# Side-chain chemistry at a strand-rich site on ureidoglycolate hydrolase

The target was ureidoglycolate hydrolase from a Bacillota bacterium; the chain modelled may be one domain of it. Its site posed a mixed chemical problem. Two strand segments, roughly Arg31 to Ser39 and Glu46 to Ser53, offered backbone hydrogen-bonding partners. Between and around them lay greasy side chains (Val49, Ile51, Leu77, Val126, Val128) and charged ones (Glu46, Glu48, Lys50, Lys124). A binder had to pair with the strands, cover the grease and match the charges.

Target sequence: MRVNPAEALGSLGKVYRMPGDIAGEVDAVKRAWAIGVFSGATGEDEVEVKIISVEDVEKTYEKLELHGSSPQIYAVLSGSVAVPAASELDDKVVEFYEVREGEAILVNAKVWHGGAVGIDVPAKVVVVLKKGTGEGDTKKMPLSSSVTFTKCGGGAIR

The starting design was a minibinder of 63 residues. Its N-terminal segment paired with target residues 47 to 51, its last strand (strand 5) paired with the 33 to 41 stretch, and strands 3 and 4 supplied hydrophobic side chains between them.

Starting design: MVYVEVNDPSITAEVEDVYDEDDPTKPRIRYIRFIDKDEGFTVLVVLNFYPDGDIDVEIYKYN

Predicted structure:
């Protein structure tokens, strides 16, 4: 199975690119994504912001997660990653989406997703999500069968 | 409270909140600055908290 371009997310999310194509060295000092809106936040909602280094190793997903009221943002600072996502909790519909350096995706609320994995090289990623106070908002559930991202042939092995 | 996670010892995080005069109990803007000493970049995540409960996210990368 191949890794899909980020644009293939379709209705599952949105894709953002830094405006670096218009940048010289001066414009490279400031590159920005205007990404996403967490709608309906309350005073009890927390926002989780991570910067993580991810390895470019084989990764097996036995579970995916879903946030009922929060999207999840993956913004790639260096390297490239694959992000698994699915419209339903079924290993046969899980696809991997490539997010390259200078790109970000927002995976919509209520879409099953998993952690990023590096493609060919280690990557650094900013991840942003709403950390709600309601336990019923976040679900983490097993797939019917595990899905593995591997470099051989690219994409998921089922 | 904002939960900030860093899994790389070469990266530090700083948080600065800006409050509205009318509501000192929650920030209007939160700046989260990640500084990578080894690669020499800075990342600024800006959270904009609107009165209607929406939160916008902007992410900047500096070299």

Structures and binding outcomes alike were computed by models; none is a laboratory measurement.

## Glu39Lys/Val45Phe/Tyr62Glu

This mutant changed a loop residue, a strand 4 residue and one near the C-terminus. It ranked far lower than the starting design, which remained the running best. Binder Glu39 had formed a salt bridge with target Lys124; Lys39 lost it, probably because like charges repel. Phe45 shifted its packing from target Val49 to Val126 and Val128, while Glu62 lost the contacts Tyr62 had made with Val29 and Lys30. The three effects cannot be separated.

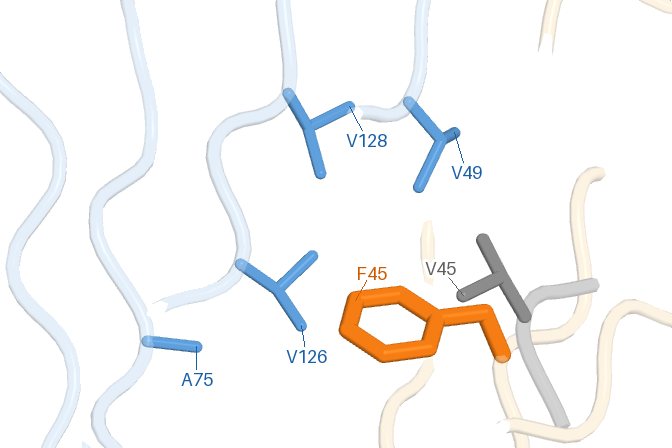
Val45Phe, with target residues Val49, Ala75, Val126 and Val128; the old side chain is gray, the new one orange and the target blue. The close-ups each come from a single predicted structure, whose polar contacts are dashed; the discussion ignores those that don't recur across predictions.

## Phe34Ile/Glu58Lys

The second mutant altered strand 3 and strand 5 of the starting design, and scored below it; neither change was kept. Binder Phe34 had packed on target Val49 and Ile51, whereas Ile34 reached only Ile51, plausibly because it is smaller. At position 58, both Glu and Lys lay only lightly against target Trp33. The salt bridge from binder Asp8 to target Lys124 also disappeared. The pair leaves each change's share unknown.

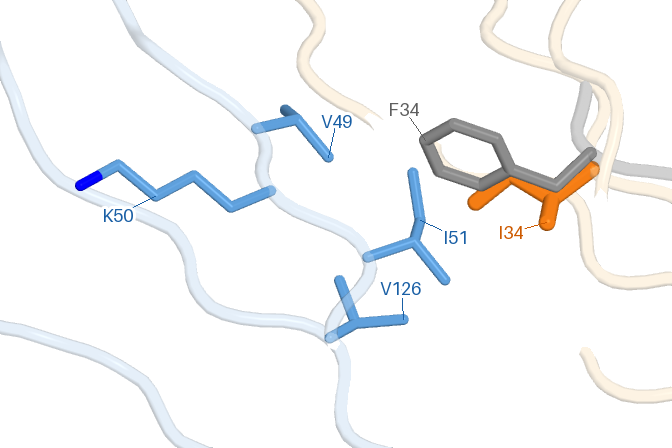
Phe34Ile, shown with target residues Val49, Lys50, Ile51 and Val126.

## Val45Ile

A single change in strand 4, this mutant came out level with the running best in the prediction, so Val45 was retained. Ile45 kept the packing on target Val49 and added Val126. In exchange, binder Tyr3 lost its packing on target Glu48. The swap exchanged one aliphatic side chain for a slightly larger one, which may be why so little changed.

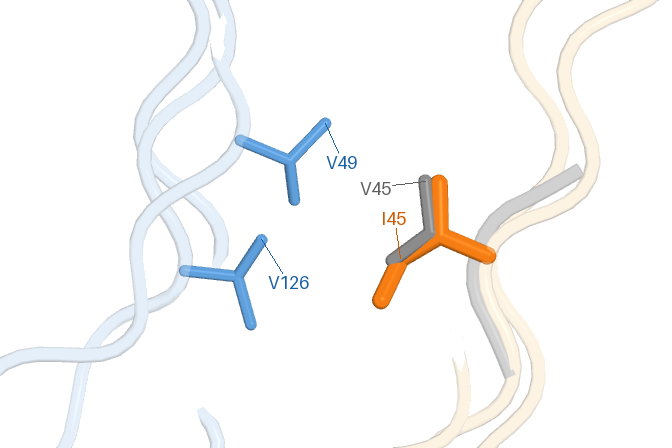
Val45Ile, shown with target residues Val49 and Val126.

## Glu5Tyr/Asp54Ser

This mutant combined a change in strand 1 with one at the start of strand 5. It ranked higher than the starting design, and both changes were carried forward as the new running best. Glu5 had sat close to target Glu48, a clash of like charges. Tyr5 kept the backbone hydrogen bonds to target Val49 and Ile51, and packed on Lys50 and Ile52. Ser54 touched target Val37 and Phe38 only lightly, where Asp54 had packed on Val37 and Ser39. Removing the negative charge at position 5 probably helped, but the pair was not split.

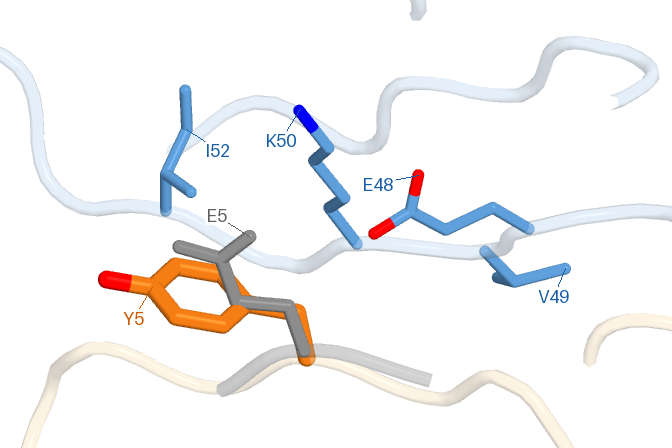
Glu5Tyr, shown with target residues Glu48, Val49, Lys50 and Ile52.

## Asn7Asp

Tested alone in the N-terminal loop, this change was computed to be neither favorable nor unfavorable, and the running best kept Asn7. Asp7 preserved everything Asn7 had done: a backbone hydrogen bond with target Ile51, packing on Ile52, and a side-chain hydrogen bond to the backbone of Ser53. Asn and Asp are close in size and both polar, which fits the result. Elsewhere, binder Asp36 lost its salt bridge with target Lys124, with no clear cost.

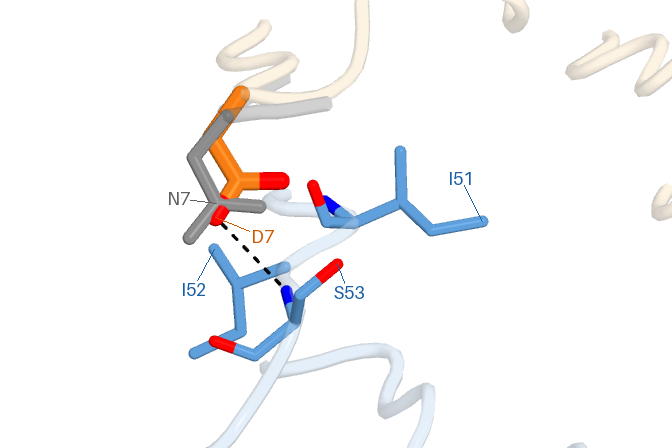
Asn7Asp, shown with target residues Ile51, Ile52 and Ser53.

## Asn7His/Ile59Trp/Lys61Gln

With one change in the N-terminal loop and two in strand 5, this mutant was inferior by the score, and by a large margin. The running best was unchanged. His7 lost the side-chain hydrogen bond to the backbone of target Ser53. Trp59 gained packing on target Trp33, Ala75 and Ala104, yet binder Val57 lost Ile73 and Ile55 moved from Phe38 to Glu46. Gln61 gave up Lys61's hydrogen bond to the backbone of target Leu77. The bulk of Trp may have disturbed its neighbors, though the trio hides which change mattered most.

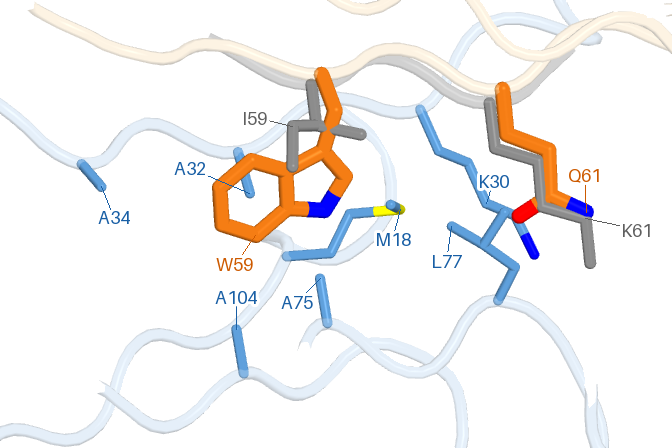
Ile59Trp and Lys61Gln, shown with target residues Met18, Lys30, Ala32, Ala34, Ala75, Leu77 and Ala104.

## Tyr5Gln/Asn7Phe/Asp36Glu

This mutant scored below the running best, which therefore kept Tyr5, Asn7 and Asp36. Gln5 gained a hydrogen bond to target Glu48 but lost Tyr5's packing on Ile52. Phe7 packed on target Lys50 and Ile52 but, having no polar group on its side chain, could not keep the hydrogen bond to Ser53's backbone. In strand 3, Glu36 made no steady contact, whereas Asp36 had bridged to target Lys124. Blame cannot be assigned to any one of the three.

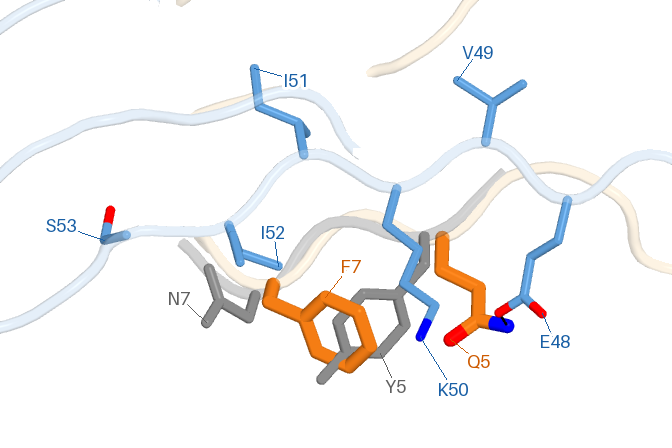
Tyr5Gln and Asn7Phe, shown with target residues Glu48, Val49, Lys50, Ile51, Ile52 and Ser53.

## Asp38Glu/Glu58Ile

Here a loop residue and a strand 5 residue changed, and the mutant finished about even with the running best; neither change was adopted. Position 38 made no steady target contact before or after. Ile58 rested lightly on target Ala32, Trp33 and Ala34, where Glu58 had packed on Trp33. Small gains, such as binder Glu39 packing on target Lys124, were set against binder Leu47's lost packing on Val49.

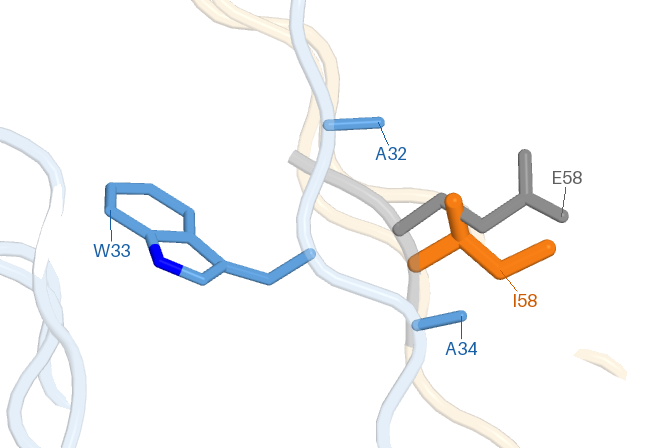
Glu58Ile, shown with target residues Ala32, Trp33 and Ala34.

## Asn7Asp/Asp56Ile/Tyr62Phe

This mutant came out ahead in the prediction, and all three changes entered the new running best. Asp7 again held its contacts with target Ile51, Ile52 and Ser53. Ile56, in strand 5, touched target Ile35 and Gly36 as lightly as Asp56 had, while Phe62 packed on Val29, where Tyr62 had only grazed Arg31. Asn7Asp alone had been neutral on this same background, so the gain more likely came from the other two changes or from the combination. Replacing a charged side chain with a greasy one beside Ile35 is a plausible contributor.

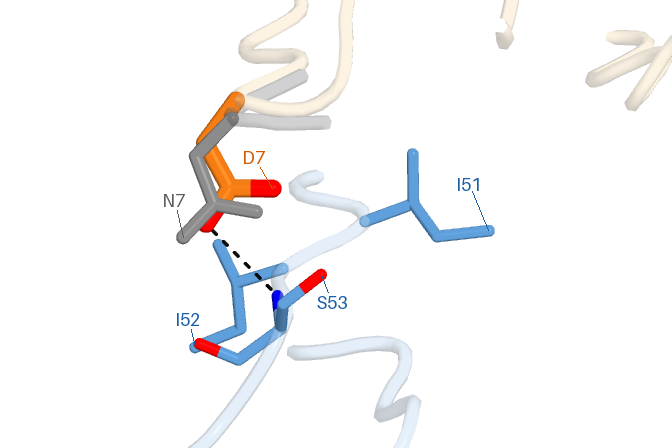
Asn7Asp, shown with target residues Ile51, Ile52 and Ser53.

## Gly53Ala/Ile55Leu/Ile59Leu

Three changes along strand 5 made a mutant that ranked lower than the running best, so Gly53, Ile55 and Ile59 stayed. The contacts alone do not explain this. Ala53 formed backbone hydrogen bonds with target Gly40 and Ala41, Leu55 packed on Phe38, Ala41 and Val47, and Leu59 packed on Leu77 and Val126. The noted loss was binder Val57's packing on target Phe38.

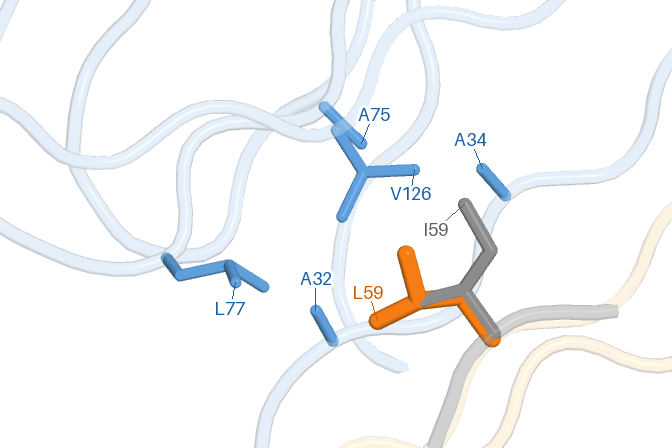
Ile59Leu, shown with target residues Ala32, Ala34, Ala75, Leu77 and Val126.

## Phe49His/Val57Gln

This mutant, changed in strands 4 and 5, was computed to be strongly unfavorable, and the running best stood. Val57 had packed on target Phe38, Ile73 and Val128; Gln57 kept only Val128. A polar side chain probably suits that greasy pocket poorly. Position 49 lay at the margin, with Phe49 near target Glu44 and His49 near Glu46, both lightly, though its share of the loss was not tested separately.

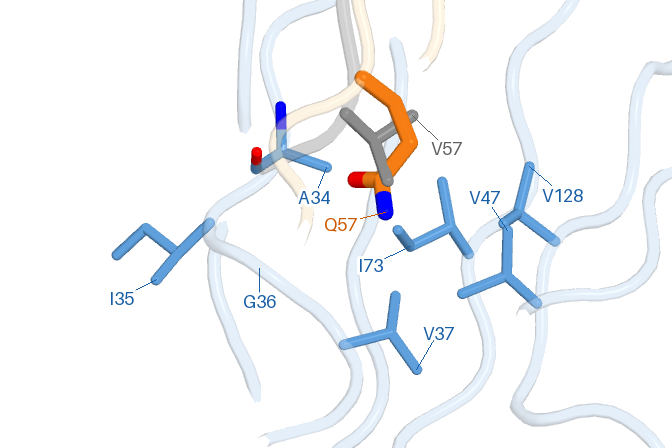
Val57Gln, shown with target residues Ala34, Ile35, Gly36, Val37, Val47, Ile73 and Val128.

## Phe34Val/Ile55Met

By the score, this mutant was inferior to the running best, and Phe34 and Ile55 were kept. Val34 packed on target Ile51 but no longer on Val49, the same loss seen with Ile34 and again consistent with a smaller side chain. Met55 held target Phe38 and added Val47. Binder Val45 also lost its packing on Val49, so coverage of that residue thinned on two sides.

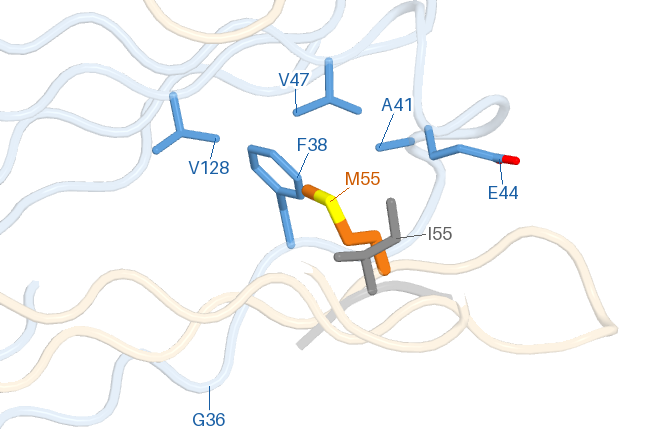
Ile55Met, shown with target residues Gly36, Phe38, Ala41, Glu44, Val47 and Val128.

## Tyr3Lys/Phe34Asp

One change lay in the N-terminal loop and one in strand 3. The mutant scored far below the running best, which carried on unaltered. Lys3 still packed on target Glu48, but lost Tyr3's packing on Glu46 and Lys131. Asp34 formed a new salt bridge with target Lys124 while losing Val49. That bridge evidently did not rescue the pair, perhaps because a charge had replaced a large greasy ring among hydrophobic residues.

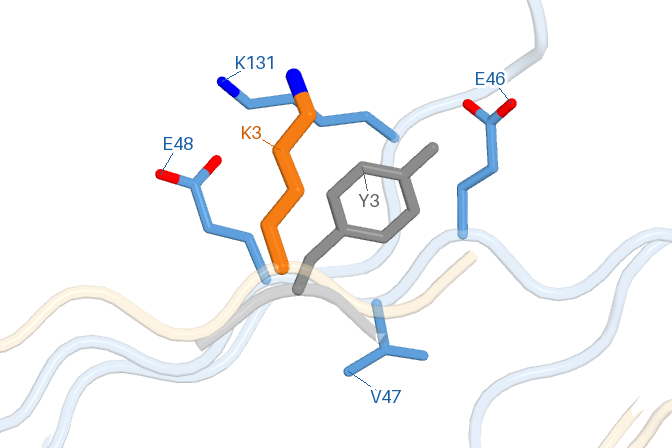
Tyr3Lys, shown with target residues Glu46, Val47, Glu48 and Lys131.

## Phe62Trp

This single change near the C-terminus left the mutant roughly equal to the running best in predicted rank, and Phe62 was retained. Trp62 packed on target Lys30 in place of Phe62's contact with Val29. One large aromatic side chain had replaced another, each with a single packing partner, which fits the small effect.

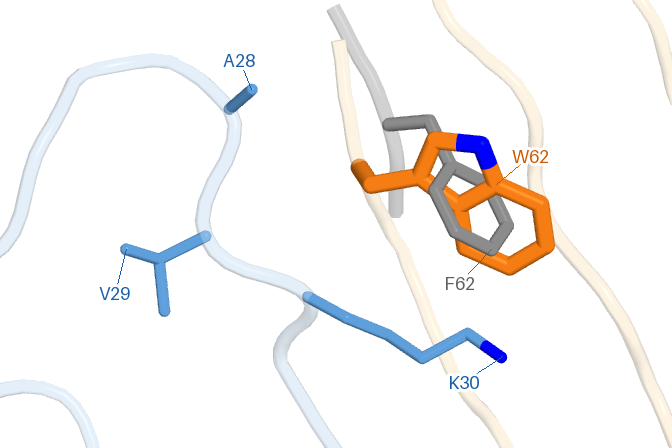
Phe62Trp, shown with target residues Ala28, Val29 and Lys30.

## Leu47Lys/Ile55Lys/Lys61Tyr

The mutant placed lysines in strands 4 and 5 and a tyrosine near the C-terminus. It ranked far lower, and none of the changes was kept. Leu47 had packed on target Val47 and Val49, Ile55 on Phe38, and Lys61 on Met18, with a hydrogen bond to Leu77's backbone. The model could not place the mutant reliably, so its new contacts cannot be interpreted. Putting two charges where greasy side chains had packed is a likely reason.

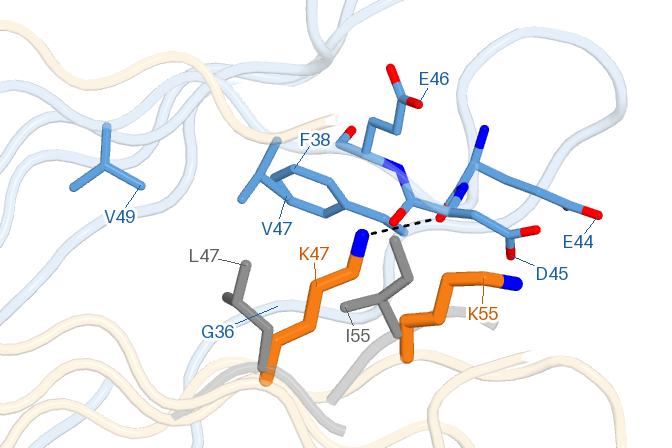
Leu47Lys and Ile55Lys, shown with target residues Gly36, Phe38, Glu44, Asp45, Glu46, Val47 and Val49.

## Phe62Leu

Tested alone, this change gave a mutant that was superior by the score, and Leu62 became part of the running best. The contacts do not account for the gain: Phe62 had packed on target Val29, whereas Leu62 only brushed Lys30. Because nothing else changed, the predicted benefit does belong to this substitution.

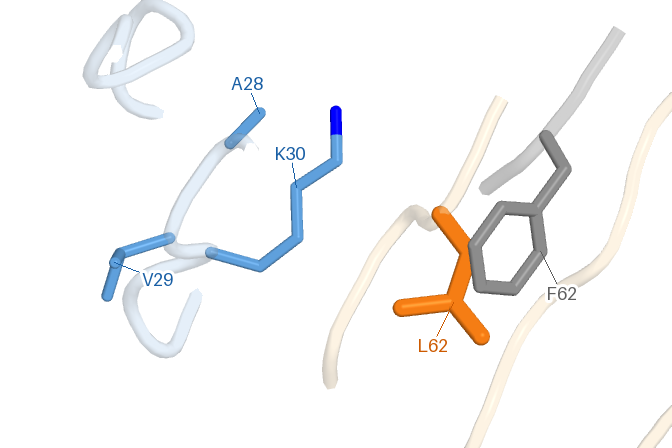
Phe62Leu, shown with target residues Ala28, Val29 and Lys30.

## The final design

The Phe62Leu mutant was the overall best, predicted to rank far above the starting design. It carried Glu5Tyr, Asn7Asp, Asp54Ser, Asp56Ile and Tyr62Leu.

Final design: MVYVYVDDPSITAEVEDVYDEDDPTKPRIRYIRFIDKDEGFTVLVVLNFYPDGSIIVEIYKLN

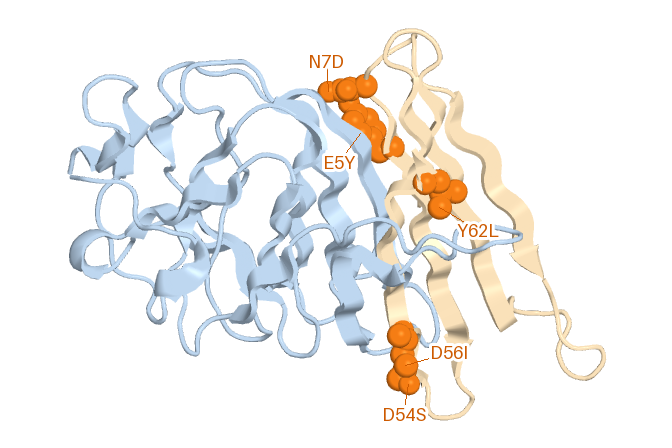
The whole final complex, with the target pale blue, the binder pale orange and the side chains that differ from the start as orange spheres.

## What this target wants from a binder

The predictions favor a binder that pairs its backbone with both target strands and fills the space between them with well-fitted hydrophobic side chains. Binder Phe34, Leu47, Ile55, Val57 and Ile59 carried much of that interface. Every replacement tried at these positions sat in a losing mutant, always alongside other changes, so the case for each is suggestive rather than proven. Polar or charged replacements there accompanied large losses. Position 45 accepted Val or Ile equally.

At position 5, the predictions favor Tyr over a Glu facing target Glu48, although the change came paired with Asp54Ser. Position 7 suits a small polar side chain that can bond to Ser53's backbone, and Asn and Asp served equally well. Near target Lys124, the acidic residues Asp8, Asp36 and Glu39 are sensible choices, but the Asp36 bridge came and went without a consistent effect. At position 62, Leu was predicted to be better than Phe, and Trp no better than Phe.

The main things to avoid are charges buried against the greasy strands, acids beside Glu48, and the assumption that more contacts mean a better binder: several mutants gained packing and still ranked lower.